Designing a minibinder against Ku protein

The target was the Ku protein from Hyphomicrobiales, with this sequence: MAPRPFWKGYLKLSLVTCPVALTPAVTESEKLRFHTLDRKTGHRVVSRYVDAESGEPVEKDEQAKGYPRGEKDYVLLEDDELEAIRLESAHTIDIETFAPASDIDWIWYDRPHYLTPDDPVGEEAFAVIRDAMRSTRTVGVARLVLHAHERAVMLEPRDKGVVLWTLRYGDELRDRF

The starting binder had this sequence: SSERKEMYRRLKELMKRFKEYVKENPGKLSTEKITAFITLIADMLQAISKGDEEEFRKAAEEFEELMKQ

A model of the two together, with the target as the first chain:
Amino acid sequence: MAPRPFWKGYLKLSLVTCPVALTPAVTESEKLRFHTLDRKTGHRVVSRYVDAESGEPVEKDEQAKGYPRGEKDYVLLEDDELEAIRLESAHTIDIETFAPASDIDWIWYDRPHYLTPDDPVGEEAFAVIRDAMRSTRTVGVARLVLHAHERAVMLEPRDKGVVLWTLRYGDELRDRF
Amino acid sequence: SSERKEMYRRLKELMKRFKEYVKENPGKLSTEKITAFITLIADMLQAISKGDEEEFRKAAEEFEELMKQ
């Protein structure tokens, strides 16, 4: 079973913007997963959007994104407007600096993801950046939006690829000690 | 494309020299300096992608100057 990309976006360093994909490095197949079933039939259920006023289902092609303009007032966004917002809302992995790998304590590492180029044109740029990090024994320190929150991440060269680690916030470590 | 191949050959040469520079200066490179080196590599890659020889030359010259440090 090939893992699906968890997230698609862009890796940015200075003027370079490279399409990339994240794929979880740790599969969830080893974890117990629950599914919601219809008790009478044993079949899986699905969720769907309904209009908050009428209660009637809204088909996917009738759904639109809206940005608040006031109390219960929205501006509907066209596809090109959404694309512009997507680019501005940090759907990118913005590399800020390269730091010695030894400076980041393993206790801050949260979850690993494979970071791969999503476009043959970008593969060589990706490989050169990876090799530079390997040669200097550094990791990339970056920001990304993941699950609607911006997180600090670390890019680690590994073999022929790059592993992206999301980093824990300080309050996520309190139970460790 | 001939120009891009030559720029890329030059980049590979600079990368080789950079690897030797790092070996000869273990533990002497600050985070800021390492970041500058890798950023200039990325700039050269972008210049190659655009076929922009002047942008490549500028980034390559800065890279070489940084190695003289």
């Amino acid at each position: 079973m090939a893992p699906r990309p968890f997230w698609k976006g862009y890796l940015k360093l200075s003027l370079v913007t490279c399409p990339v994909a994240l794929t979880p490095a740790v599969t969830e197949s080893e974890k117990l997963r629950f599914h919601t079933l219809d008790r009478k039939t044993g079949h899986r259920v699905v969720s769907r959007y309904v209009d908050a006023e009428s209660g009637e289902p809204v088909e996917k092609d009738e759904q639109a994104k809206g940005y608040p303009r006031g109390e219960k007032d929205y501006v509907l966004l066209e596809d090109d407007e959404l694309e512009a917002i997507r680019l501005e809302s940090a759907h990118t992995i913005d590399i800020e600096t390269f730091a010695p790998a030894s400076d980041i304590d393993w206790i801050w590492y949260d979850r690993p993801h494979y970071l791969t180029p999503d476009d043959p044109v970008g593969e060589e740029a990706f490989a050169v950046i990876r090799d530079a990090m390997r040669s200097t024994r550094t990791v990339g320190v970056a920001r990304l939006v993941l699950h609607a929150h911006e997180r600090a991440v670390m890019l680690e060269p590994r073999d022929k690829g790059v592993v992206l680690w999301t980093l824990r916030y300080g309050d996520e470590l309190r139970d460790r000690f | 494309s001939s120009e891009r191949k030559e720029m890329y050959r030059r980049l590979k040469e600079l990368m080789k020299r950079f690897k030797e520079y790092v070996k000869e200066n273990p533990g002497k490179l600050s985070t800021e300096k390492i970041t500058a080196f890798i950023t200039l590599i990325a700039d050269m890659l972008q210049a190659i992608s655009k076929g922009d020889e002047e942008e490549f030359r500028k980034a390559a010259e800065e890279f070489e100057e940084l190695m003289k440090q």

All structures and binding outcomes described here were predicted by computation, not measured.

The starting design served as the template, the best design so far, against which a candidate was compared. The first candidate changed two residues in the binder's second helix, Ile38 to Glu and Ala42 to Leu. Ile38 had rested against the target's Phe98 and Ala132, and Ala42 against its Leu13 and Val16. The candidate was expected to be a much weaker binder, and no reliable bound structure emerged. A charge among nonpolar groups or extra bulk in a tight space could each have been responsible.

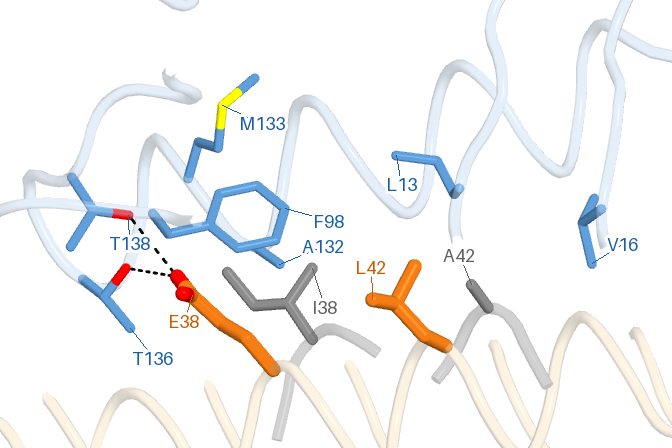
Ile38 to Glu and Ala42 to Leu near target Leu13, Val16, Phe98 and Ala132, with old side chains gray, new ones orange and target residues blue. The close-ups each come from a single predicted structure, whose polar contacts are dashed; only those that persist from model to model count as bonds in the text.

The second candidate changed Ile41 to Arg and Gln46 to Arg in the same helix. Ile41 had only grazed the target's Val128 and Ala132, while Gln46 had lain against its Leu15 and Val16. This pair was computed to be highly unfavorable, and the binder could not be placed with confidence. Long, charged side chains probably suited this nonpolar surface poorly, although neither change was tested alone.

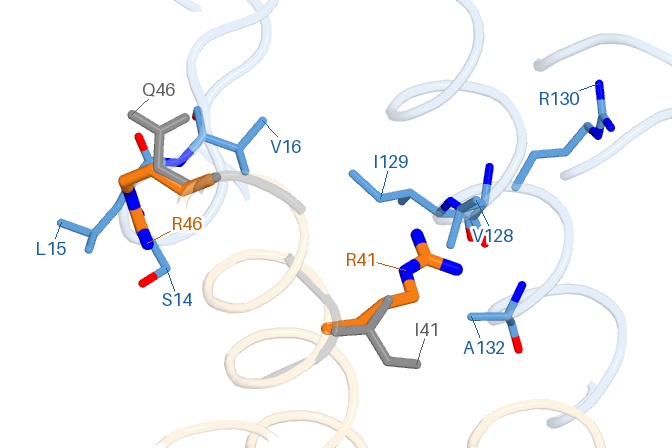
Ile41 to Arg and Gln46 to Arg, overlaid on the template's pose near target Leu15, Val16, Val128 and Ala132.

Next came Glu55 to Leu in the third helix, where the glutamate had made only marginal contact with the target's Leu15. The result was expected to be a stronger binder and became the template. Leu55 packed against Leu15, presumably a better partner for that hydrophobic side chain than a carboxylate.

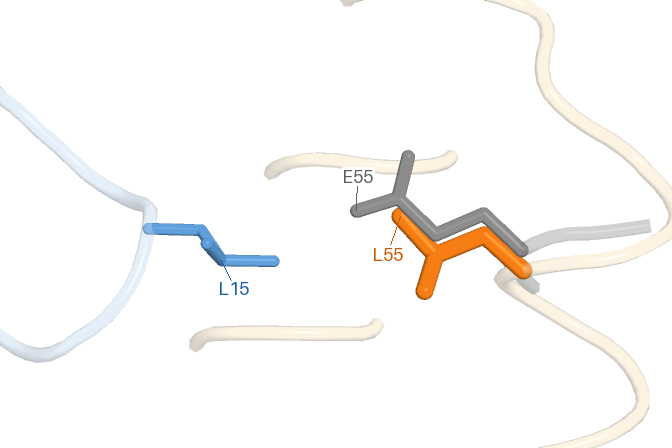
Glu55 to Leu beside target Leu15.

Gln46, which also touched the target's Leu15, was then changed to Leu. The change was computed to be unfavorable and was dropped. Leu46 still lay against Leu15, so the contacts did not explain the loss.

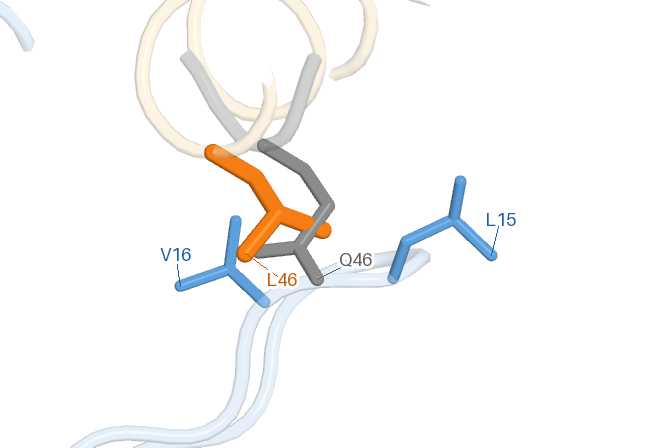
Gln46 to Leu beside target Leu15 and Val16.

Another candidate changed Leu45 to Phe in the second helix, where the leucine had met Ala125 and Val128 of a target helix. It was expected to be a weaker binder than the template. Phe45 kept both contacts and reached the target's Glu124, and the binder's Asp43 gained a hydrogen bond to the backbone of Leu15. Despite these additions, the ring may have been too bulky to sit comfortably against the helix.

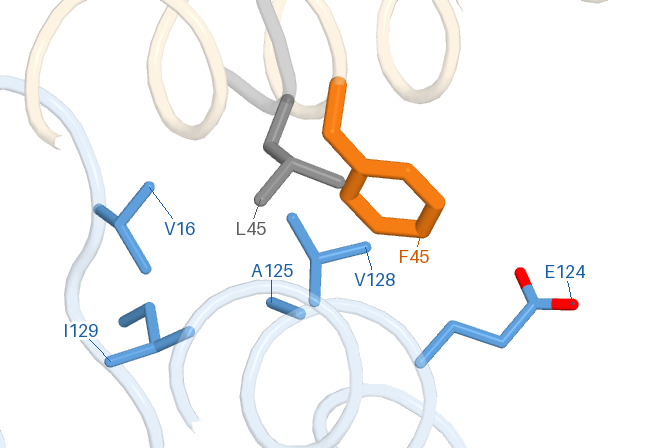
Leu45 to Phe near target Glu124, Ala125 and Val128.

Leu55, the binder's new partner for target Leu15, was changed to Ile. The computed effect was about neutral, and Leu was retained. Ile55 hardly reached Leu15. Elsewhere, binder Asp43 gained a hydrogen bond to the Leu15 backbone and Leu45 met Glu124, while Val22 lost Thr136 and Ala42 lost Val16. These shifts may have cancelled out, or being nonpolar at position 55 may have mattered more than close packing.

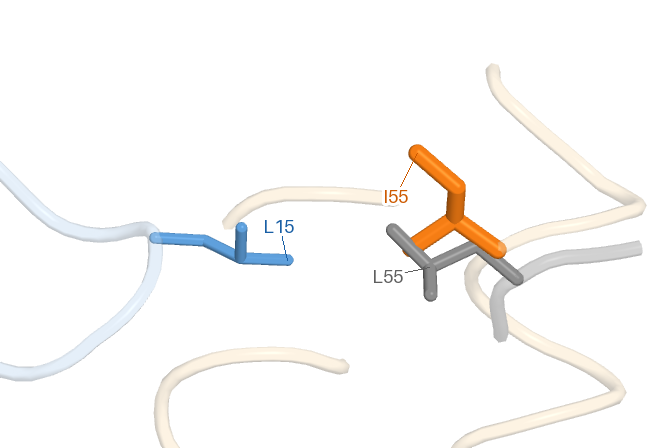
Leu55 to Ile beside target Leu15.

The following candidate changed Ile38 to Met, at the site facing the target's Phe98 and Ala132. This was computed to be favorable, and the candidate became the template. Met38 kept both contacts and added the target's Ile129, which the binder's Leu45 now touched as well. The longer, unbranched side chain probably reached farther into this hydrophobic patch.

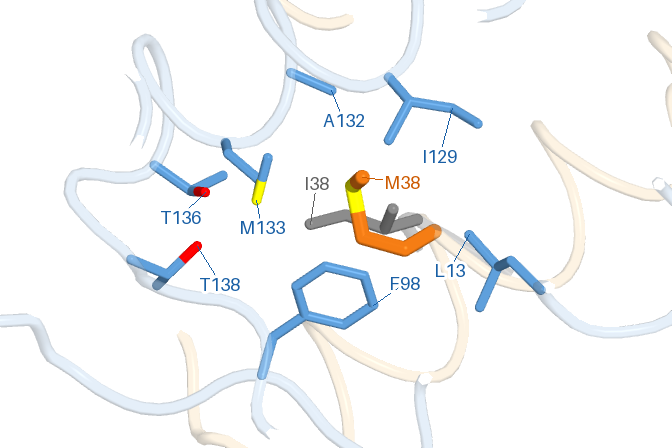
Ile38 to Met among target Phe98, Ile129 and Ala132.

Ala42, whose methyl group sat against the target's Leu13 and Val16, was then changed to Val. A much weaker binder was expected. Val42 touched only Leu13, and the whole binder shifted. Its first helix gained contacts with Ala125, Val128 and Ala132, but Val22 left Thr136, Ile34 left Thr138, and Thr35 lost its hydrogen bond to the target's Thr97. Two extra methyl groups were apparently enough to push the binder out of place.

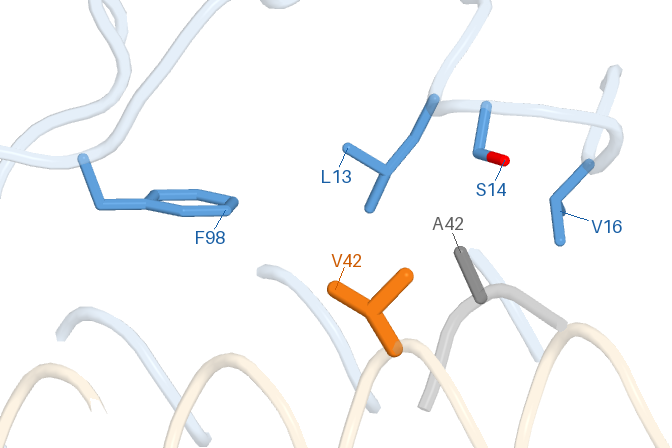
Ala42 to Val near target Leu13 and Val16.

Thr31 in the second helix had brushed the target's strand from Thr97 to Pro100, and the next candidate changed it to Asn. Predicted binding was essentially unchanged, so the template stayed as it was. Asn31 settled against Ala99, a small contact that seemed to add little.

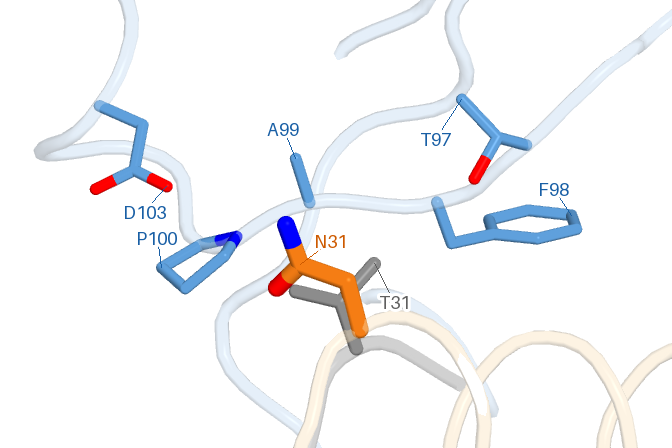
Thr31 to Asn beside target Thr97, Phe98, Ala99 and Pro100.

Two changes were then made together, Tyr8 to Arg in the first helix and Lys58 to Glu in the third. Tyr8 had leaned on the target's Glu124, and Lys58 had no lasting contact with the target. The candidate was expected to be a stronger binder, and both changes entered the template. Arg8 formed a salt bridge with Glu124, while Glu58 made no regular contact. The pairing of opposite charges was a plausible explanation, but a contribution from Glu58 could not be excluded.

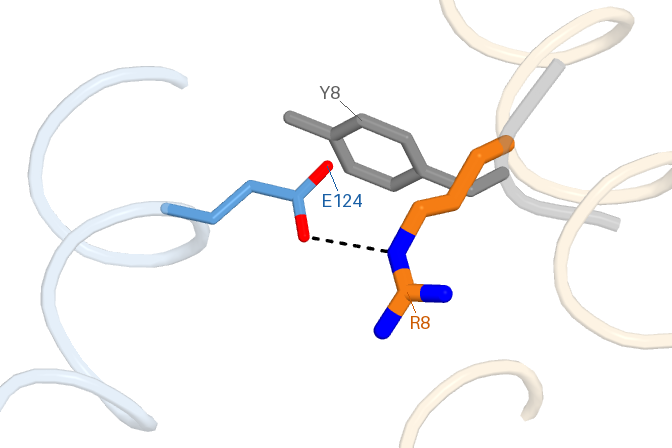
Tyr8 to Arg beside target Glu124.

A further candidate combined Ala42 to Leu with Gln46 to Arg. In the template, Ala42 touched the target's Leu13 and Val16, and Gln46 its Leu15. The combination was computed to be strongly unfavorable. Leu42 met Leu13 and Ile129, and Arg46 stayed on Leu15. However, binder Met38 lost Ile129, and Asp43 lost both its hydrogen bond to Ser14 and its packing against Leu15. Crowding at position 42 would fit the valine result, though the arginine may also have played a part.

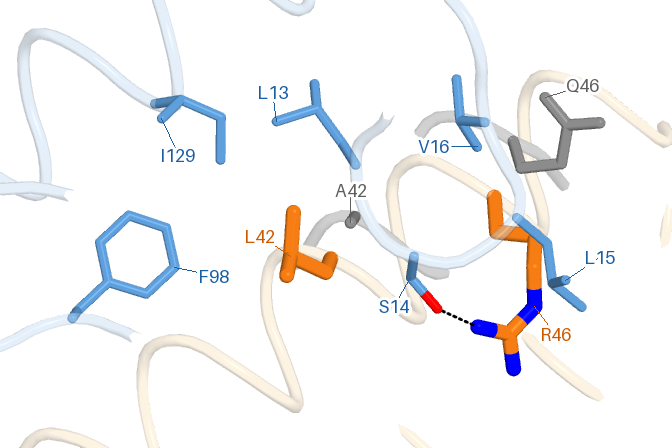
Ala42 to Leu and Gln46 to Arg near target Leu13, Ser14, Leu15, Val16 and Ile129.

Ala42 was next changed to Thr, again at the site against the target's Leu13 and Val16. This candidate was expected to be a far weaker binder. Thr42 kept only Leu13, and binder Leu55 came away from Leu15, although Arg8 packed more closely on Glu124. Threonine is polar but shaped like valine, so their similar results pointed to size and branching as the problem.

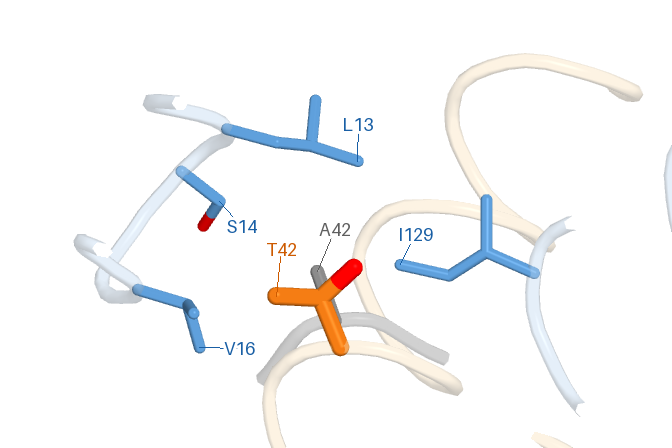
Ala42 to Thr near target Leu13 and Val16.

In the second helix, Ile34 lay against the target's Thr138 and was changed to Met. The substitution was computed to be unfavorable. Met34 touched the same residue, leaving no clear explanation in the contacts. The more flexible side chain may have paid a greater price to be held still.

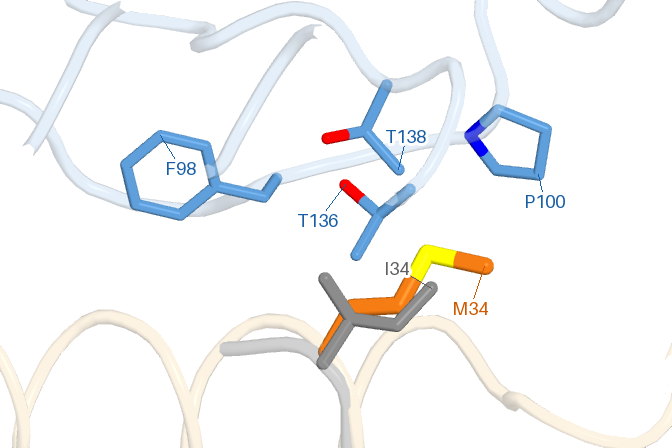
Ile34 to Met near target Thr136 and Thr138.

Another candidate introduced two aromatic rings, Thr39 to Trp and Ala42 to Phe. Thr39 had scarcely touched the target's Ser14, and Ala42 had fitted against its Leu13 and Val16. The pair was computed to be very unfavorable and gave no dependable model of the complex. Phe was unlikely to fit where Val had not, but the effect of Trp39 could not be separated out.

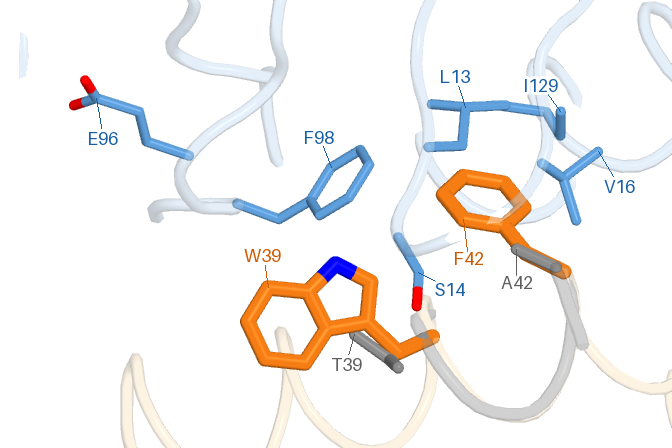
Thr39 to Trp and Ala42 to Phe near target Leu13, Ser14 and Val16.

Thr31 to Asn was then tested on the template carrying Arg8 and Glu58, where the threonine still only skimmed the target's Thr97 to Pro100. The candidate was expected to bind about as well as the template and was not adopted. Asn31 again met Ala99, and binder Ile34 gained contact with Thr136, with no evident benefit from either.

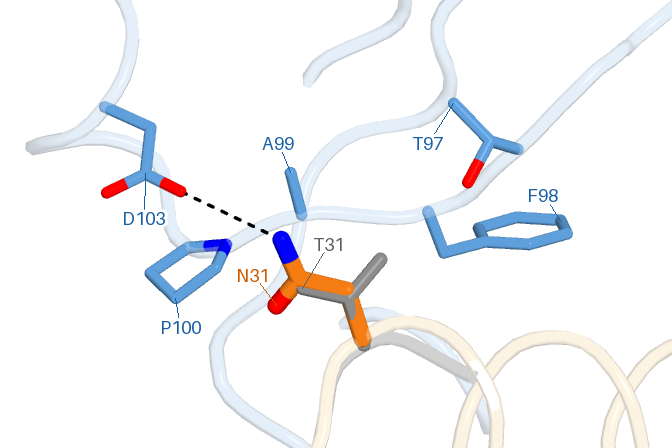
Thr31 to Asn alongside the target segment from Thr97 to Pro100.

Thr31 to Asn was also combined with Leu45 to Ala. Thr31 had the same faint contacts as before, and Leu45 had packed against the target's Ala125, Val128 and Ile129. This candidate was expected to be a stronger binder and replaced the template. Asn31 touched Ala99, and Ala45 kept Ala125 and Val128. Binder Met38 lost Ile129 and Ala42 lost Val16, but the first helix gained packing, with Arg8 on Glu124, Leu11 on Val128 and Met15 on Asp131. Because Asn31 alone had been neutral on the same template, Ala45 probably supplied the gain. A small side chain may have let the binder settle closer to the target helix, consistent with the loss computed for Phe45.

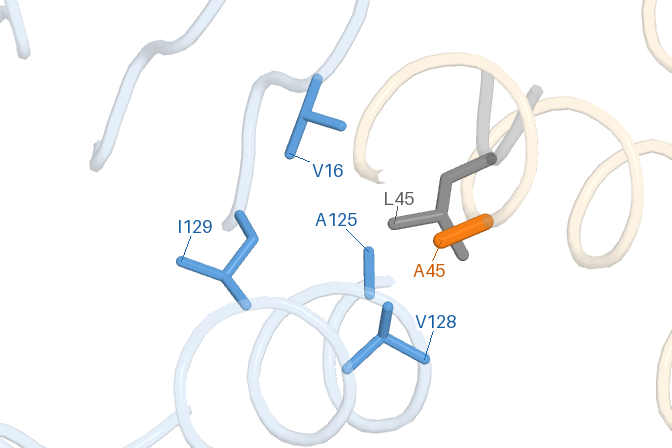
Leu45 to Ala near target Ala125, Val128 and Ile129.

That candidate was the best design overall and was expected to be a much stronger binder than the starting design, with a confidently modelled interface. It carried Tyr8 to Arg, Thr31 to Asn, Ile38 to Met, Leu45 to Ala, Glu55 to Leu and Lys58 to Glu.

Its sequence was: SSERKEMRRRLKELMKRFKEYVKENPGKLSNEKITAFMTLIADMAQAISKGDEELFREAAEEFEELMKQ

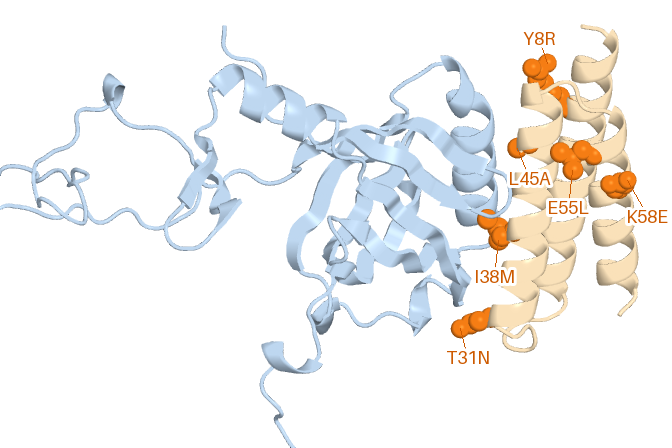
The final complex, with the target pale blue, the binder pale orange and side chains that differ from the start shown as orange spheres.

Overall, the predictions favored a largely nonpolar second helix fitted closely to the target. They preferred Met at binder position 38, against the target's Phe98 and Ala132, and Ile over Met at 34. Small side chains were favored at 42, facing Leu13, and at 45, facing Ala125 and Val128. Leu or Ile at 55 suited the target's Leu15, with Gln preferred to Leu at 46. Arg8 paired with the target's Glu124, although it was tested only together with Glu58. Position 31 accepted Thr or Asn.

The final model also held hydrogen bonds from binder Thr35 to Thr97 and the Phe98 backbone, and from Asp43 to Ser14 and the Leu15 backbone. Binder Leu11, Met15, Phe18 and Val22 lined the target helix from Val128 to Thr136. None of these six positions was varied. The predictions argued most clearly against anything larger than Ala at 42, and also against an aromatic ring at 45. Charged residues at 38, 41 and 46 were disfavored too, but only in candidates carrying two changes.